# Nanobody replacements against RNA polymerase subunit omega

The target is DNA-directed RNA polymerase subunit omega from Lentisphaerota, or possibly one domain of it.

Target sequence: MNNDLLLKAREKVPDAKTLIILASRRARQLATGGNPMVKTDSDNYLDIALQEIGEGLLVPDFSGKPQEDDIIAQMNAAKNAAAAATASSRKKDN

Starting nanobody, numbered sequentially along the chain: QVQLVETGGGLVQAGGSLRLSCAASGNISTDDWMGWFRQAPGKQRELVAAINYDGNTDYADSVKGRFTISRDNTKGSVYLQMNSLKPEDTAVYYCAAFSRYGGILMIHYWGRGTQVTVSS

Co-folded model of the target and the binder:
Amino acid sequence: MNNDLLLKAREKVPDAKTLIILASRRARQLATGGNPMVKTDSDNYLDIALQEIGEGLLVPDFSGKPQEDDIIAQMNAAKNAAAAATASSRKKDN
Amino acid sequence: QVQLVETGGGLVQAGGSLRLSCAASGNISTDDWMGWFRQAPGKQRELVAAINYDGNTDYADSVKGRFTISRDNTKGSVYLQMNSLKPEDTAVYYCAAFSRYGGILMIHYWGRGTQVTVSS
């Protein structure tokens, strides 16, 4: 974890719990095929997410209390019913 | 490059109303949302209300029933009607254009902000 990126991200998202959740969710999107919103040479998805947050490009979406992870899990379960038991909704995207 | 300009902020007594307007200097993608965020001193910026091109809306729980977002696609403008204002609504209000995915708002453009102050 790059400390300079973390400090800049904390300026935008001072609440540590919110920052960690936002950065972790974004890093997972990047790891599963999402495109960065910043120009970067880094292959560390968490560092890329922290840079995006520090540039003011990401805000948490609290407006659907059932998080998109829950919705995605429901959609994935419907699509992947034949594949086997579905993993928790908060970590699957595809 | 698009610029977003907010107007309509000001000082109002509790229980009063204000209407915010946001004008875009260019086209916003029809796949994107537009909306209003607010930031009180010492707090994180938070989504207040959002509207997509098709007119679907979303509101923070704290403003639901009191605030109404609307869009004029002809003018490329977005409005926030704020009724029954409370002191806790005091903040700088920012217009934004953004994408939504995975519990994250991905901001393409921020406005400059307009101050709303609600006195008790």

All structures and outcomes described here are computed, and none is measured experimentally.

## CDR3 at the target's L22–Q29 helix

D58S+G102R+G103K+I104V comes out far behind the parent sequence, initially the starting nanobody, in the prediction. No reliable complex emerges. In the parent, binder G103 forms a backbone hydrogen bond with target D61, and I104 rests against target L22, R25, R26 and L58. Binder D58 (CDR2) and G102 make only marginal contact. Replacing glycines with long cationic residues may strain the loop, but no replacement is isolated.

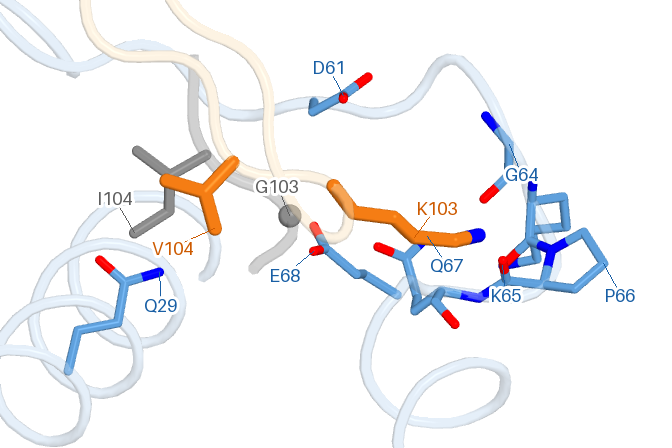
I104V and G103K are overlaid on the parent pose near target Q29 and D61, with old side chains gray, new ones orange and target residues blue. These views use one predicted model apiece and draw its polar contacts as dashes; the text counts only contacts that most of the models share.

I104K alone is predicted to bind far worse, and its placement is uncertain. The parent's isoleucine lies against two target leucines and two arginines, whose side chains have nonpolar stems. Lysine probably brings an unwelcome positive charge into this setting.

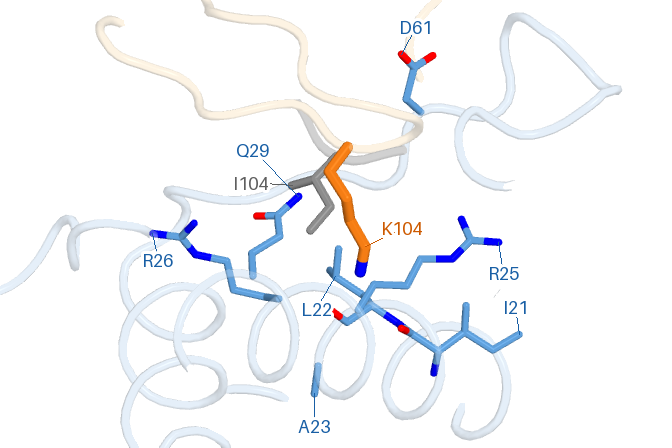
I104K is overlaid on the parent pose beside target L22, R25 and R26.

I104L is expected to reduce affinity, though less severely. Leucine keeps the contacts with target L22, R25 and R26 but loses L58. Since the two residues are isomers, the site appears to read shape as well as hydrophobicity.

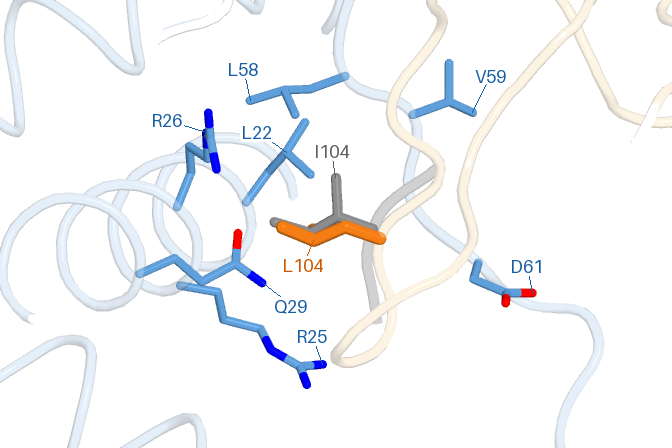
I104L is shown with target L22, R25, R26 and L58.

## CDR3 along target L57–D61

R100A+I104V+L105V+I107G falls far behind in the prediction, without a dependable binding mode. In the parent, binder R100 forms a salt bridge with target D61 and a hydrogen bond with S63. Binder L105 and I107 pair through their backbones with target V59 and L57, respectively, and their side chains cover V59. Shortening all four residues likely removes both charge pairing and nonpolar surface.

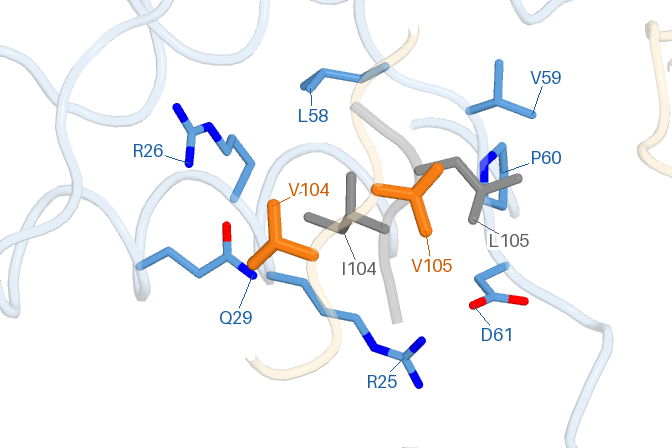
I104V and L105V are superimposed on the parent pose near target R26, L58 and V59.

For T30S+Y101A+G103Y+L105P, predicted binding is much worse and the pose is unresolved. The parent's T30, in CDR1, has no stable contact, while Y101 lies against target Q29 and hydrogen-bonds to it through the backbone. Proline lacks an amide hydrogen and could disrupt the pairing of binder position 105 with target V59, although the other replacements may contribute.

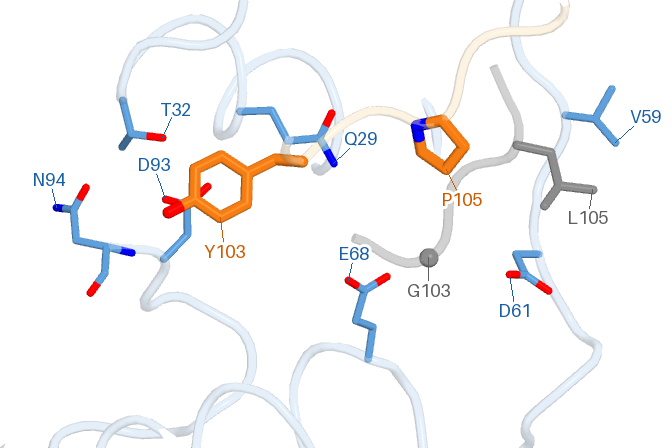
G103Y and L105P are overlaid on the parent pose near target Q29, V59 and D61.

D58E+G103D+L105A+M106A is expected to reduce affinity sharply, and no trustworthy arrangement is found. Aspartate at binder position 103 could repel target D61, its backbone partner in the parent. The alanines also remove most of L105, which meets target V59 and D61, and M106, which meets target R26 and M37.

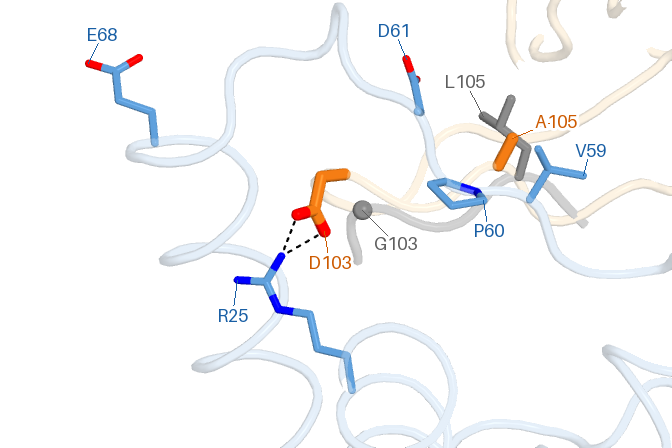
L105A and G103D are shown with target V59, P60 and D61.

D58T+R100L+I104Y+M106A is likewise predicted to bind far worse, with no settled pose. Leucine cannot reproduce the salt bridge from binder R100 to target D61. Tyrosine may be too large for the I104 site, while alanine offers little to target R26 and M37. These effects cannot be separated.

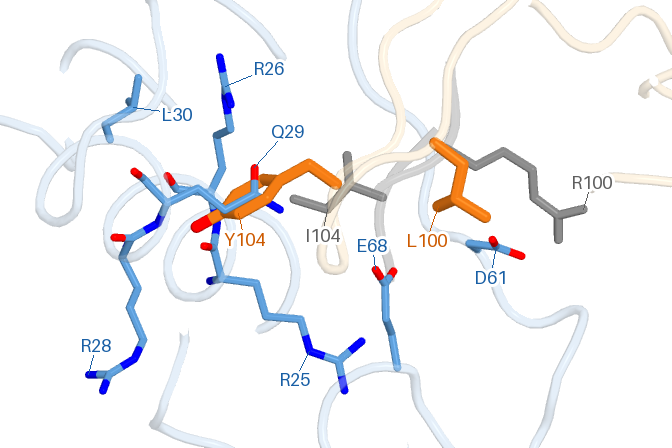
I104Y and R100L are laid over the parent pose near target R25, R26 and D61.

The prediction puts R100F+G102D+I104Y+I107L far behind and cannot place it reliably. This design also loses the charge facing target D61 and introduces a ring at binder position 104. It further restricts the loop at G102, which grazes target R25 and Q29 in the parent, and changes the branching of the side chain over target L57 and V59.

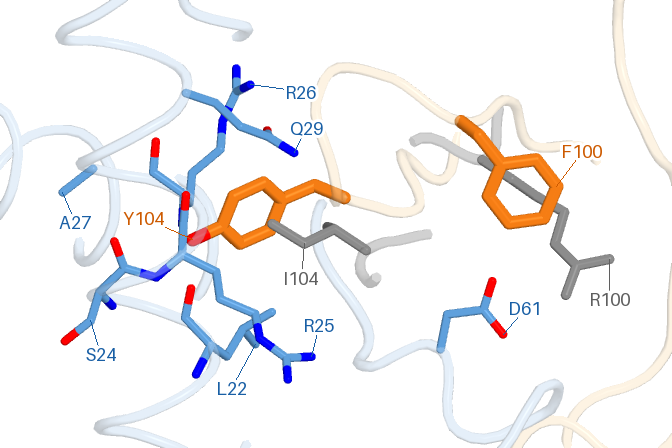
I104Y and R100F are overlaid on the parent pose with target L22, R25, R26 and D61.

A large loss of affinity is expected for R100Y+Y101M+G103I+I104T, whose pose is also uncertain. It alters the binder residues that meet target D61, Q29 and the patch around L22. Threonine is branched like isoleucine but smaller and polar, and isoleucine at 103 may not tolerate glycine's backbone geometry. Neither explanation is tested alone.

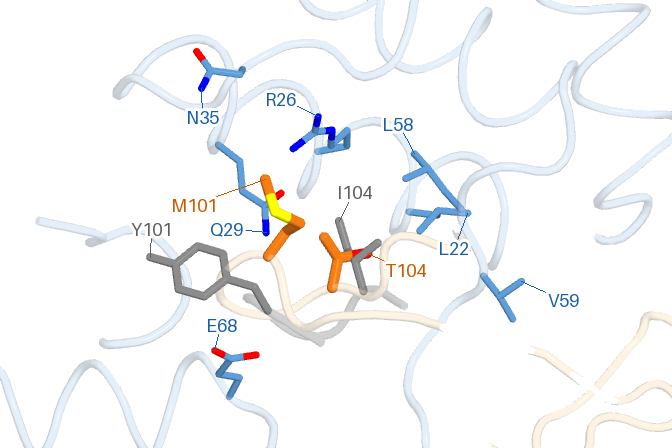
I104T and Y101M are superimposed on the parent pose near target L22, R26, Q29 and L58.

## Binder positions 106 and 100

M106W comes out far behind in the prediction. Tryptophan retains methionine's contacts with target R26 and M37 and adds Q29 and L58, while binder L47, D58 and A60 gain contact with target F62. However, binder Y101 loses its hold on target Q29, and R100 loses its hydrogen bond to target S63. The large ring plausibly gains surface at the expense of neighboring interactions.

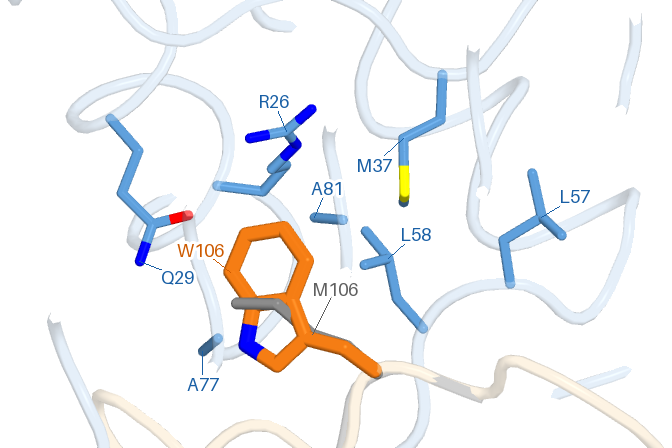
M106W is shown with target R26, Q29, M37 and L58, with the old binder laid onto the new pose.

R100S is predicted to bind worse. Serine only brushes target D61, and both the salt bridge and the hydrogen bond to target S63 disappear. This single replacement suggests that arginine's reach and positive charge are useful here.

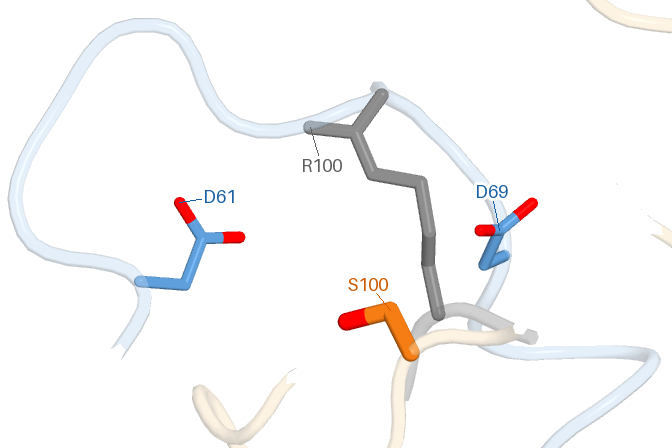
R100S is shown near target D61 and D69, with the old binder laid onto the new pose.

M106L is expected to enhance affinity, and this design becomes the parent sequence. Leucine contacts target R26 and M37 as methionine does, and binder L47 and D58 now lie against target F62. A compact, less flexible side chain may suit the site. The F62 contacts are not a sufficient explanation, since they also appear with M106W.

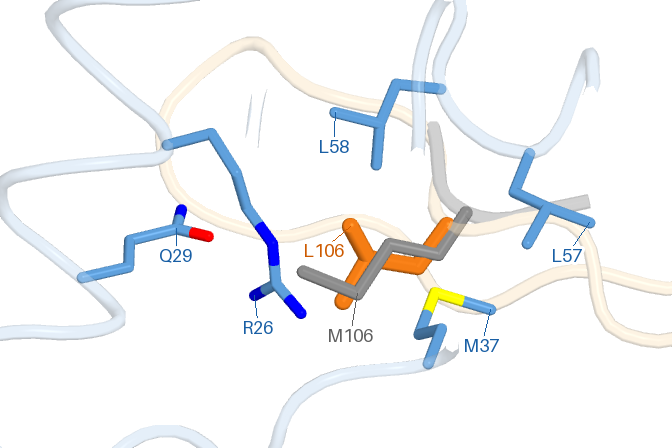
M106L is shown among target R26, Q29, M37, L57 and L58.

## Binder position 105 and the surrounding loop

On the M106L parent, L105S is predicted to bind far worse, with no credible pose. Leucine here covers target V59, P60 and D61 alongside its backbone hydrogen bond to V59. In this sequence context, serine apparently cannot compensate for the lost nonpolar surface.

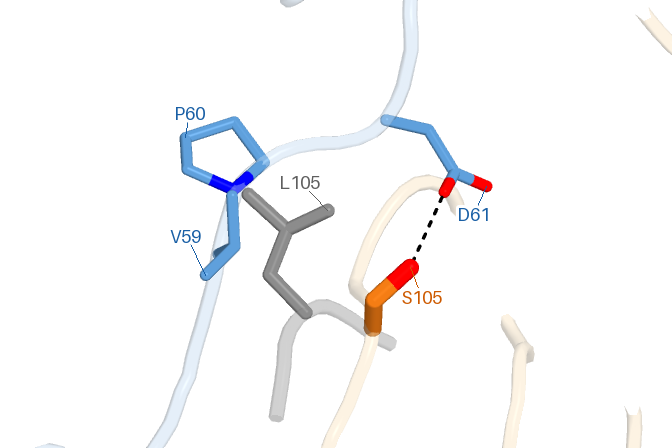
L105S is shown beside target V59, P60 and D61.

L105A also lands far behind in the prediction. Alanine keeps the backbone bond to target V59 but loses the side-chain contacts, and the binder shifts. Binder Y101 moves from target Q29 to T18 and I21, while I104 loses target R25 and gains V13. The leucine therefore seems to help position this version of the loop.

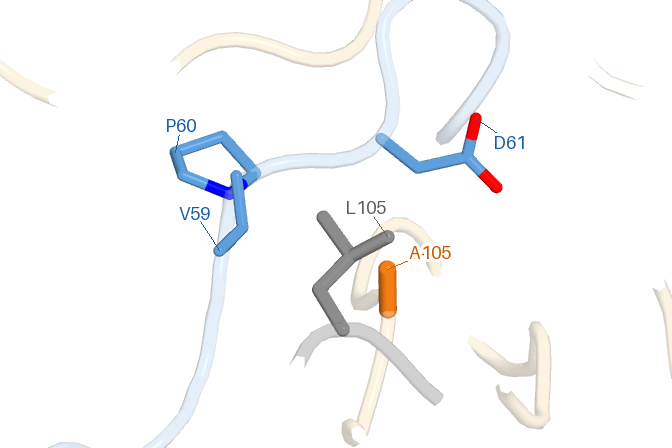
L105A is shown against target V59, P60 and D61.

T30S+Y101A+L105S+H108K comes out ahead in the prediction and becomes the parent sequence. Binder S105 keeps the backbone bond to target V59, touches V59 and D61, and adds a hydrogen bond to D61, though the P60 contact is lost. Binder A101 gives up tyrosine's packing against target Q29 but retains the backbone hydrogen bond. Neither S30 nor K108 has a stable contact, whereas H108 grazes target M37 in the previous parent.

Because L105S alone falls far behind, its effect evidently depends on one or more of the accompanying replacements. The contacts do not reveal which.

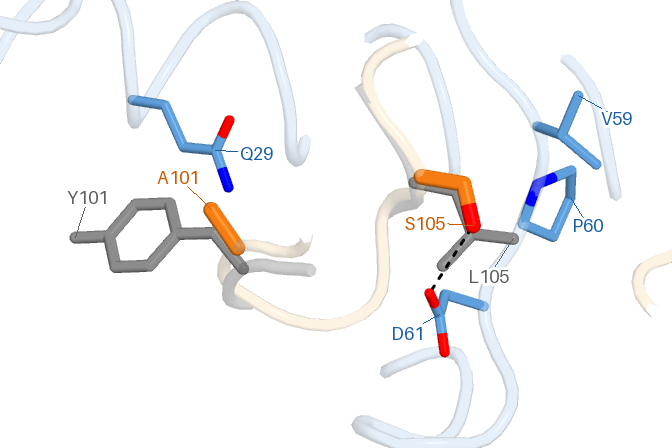
L105S and Y101A are shown with target Q29, V59, P60 and D61.

R100E+A101Y+G102I+S105A is expected to reduce affinity greatly relative to this new parent, and yields no reliable complex. Glutamate puts a negative charge where binder R100 pairs with target D61, and alanine removes the hydroxyl of S105, which can bond to the same aspartate. Repulsion is a plausible cause, but added bulk at binder positions 101 and 102, near target Q29, may also matter.

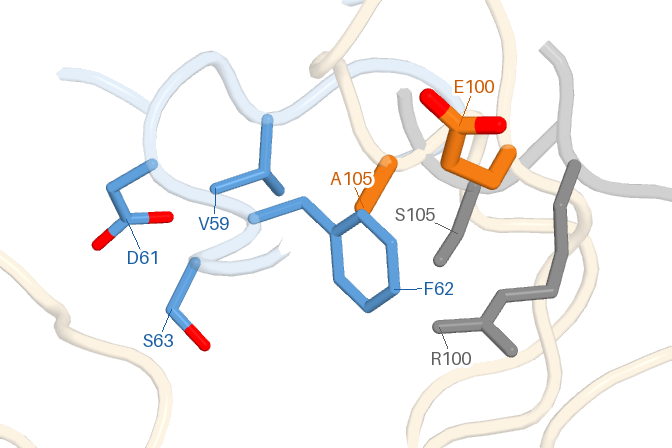
S105A and R100E are shown near target V59, D61, F62 and S63.

## The complete interface

The best design carries T30S+Y101A+L105S+M106L+H108K. It is predicted to bind far better than the starting nanobody, and its interface is modelled with confidence.

Final sequence: QVQLVETGGGLVQAGGSLRLSCAASGNISSDDWMGWFRQAPGKQRELVAAINYDGNTDYADSVKGRFTISRDNTKGSVYLQMNSLKPEDTAVYYCAAFSRAGGISLIKYWGRGTQVTVSS

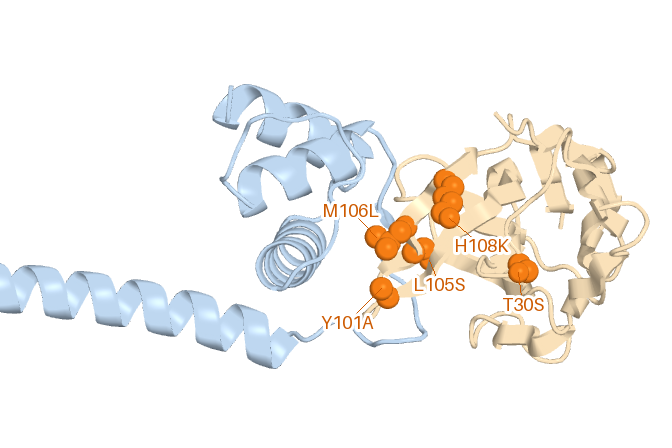
The whole final complex is shown with the target pale blue, the binder pale orange and side chains that differ from the start as orange spheres.

The predictions favor a CDR3 that runs along target L57–D61, with backbone hydrogen bonds from binder positions 103, 105 and 107 to target D61, V59 and L57, respectively. Binder I107 and framework F37 and W110 supply nonpolar cover for target V59, and W110 also bonds to the backbone of target G56. At the periphery, binder L47, D58 and A60 meet target F62, and binder Q44 meets target V13 and T18.

Among the side chains tried, the predictions favor arginine at binder position 100 for target D61, isoleucine at 104 for target L22, R25, R26 and L58, and leucine at 106 for target R26 and M37. Position 105 depends on context: leucine is preferred when it is the only residue varied, while serine is favored together with T30S+Y101A+H108K. In that setting, the backbone of A101 suffices to engage target Q29.

The predictions disfavor removing the charge at 100, lysine or leucine at 104, tryptophan at 106, and shrinking 105 in isolation. Keeping G102 and G103 is the cautious choice, since every design that replaces either falls far behind, although always alongside other changes.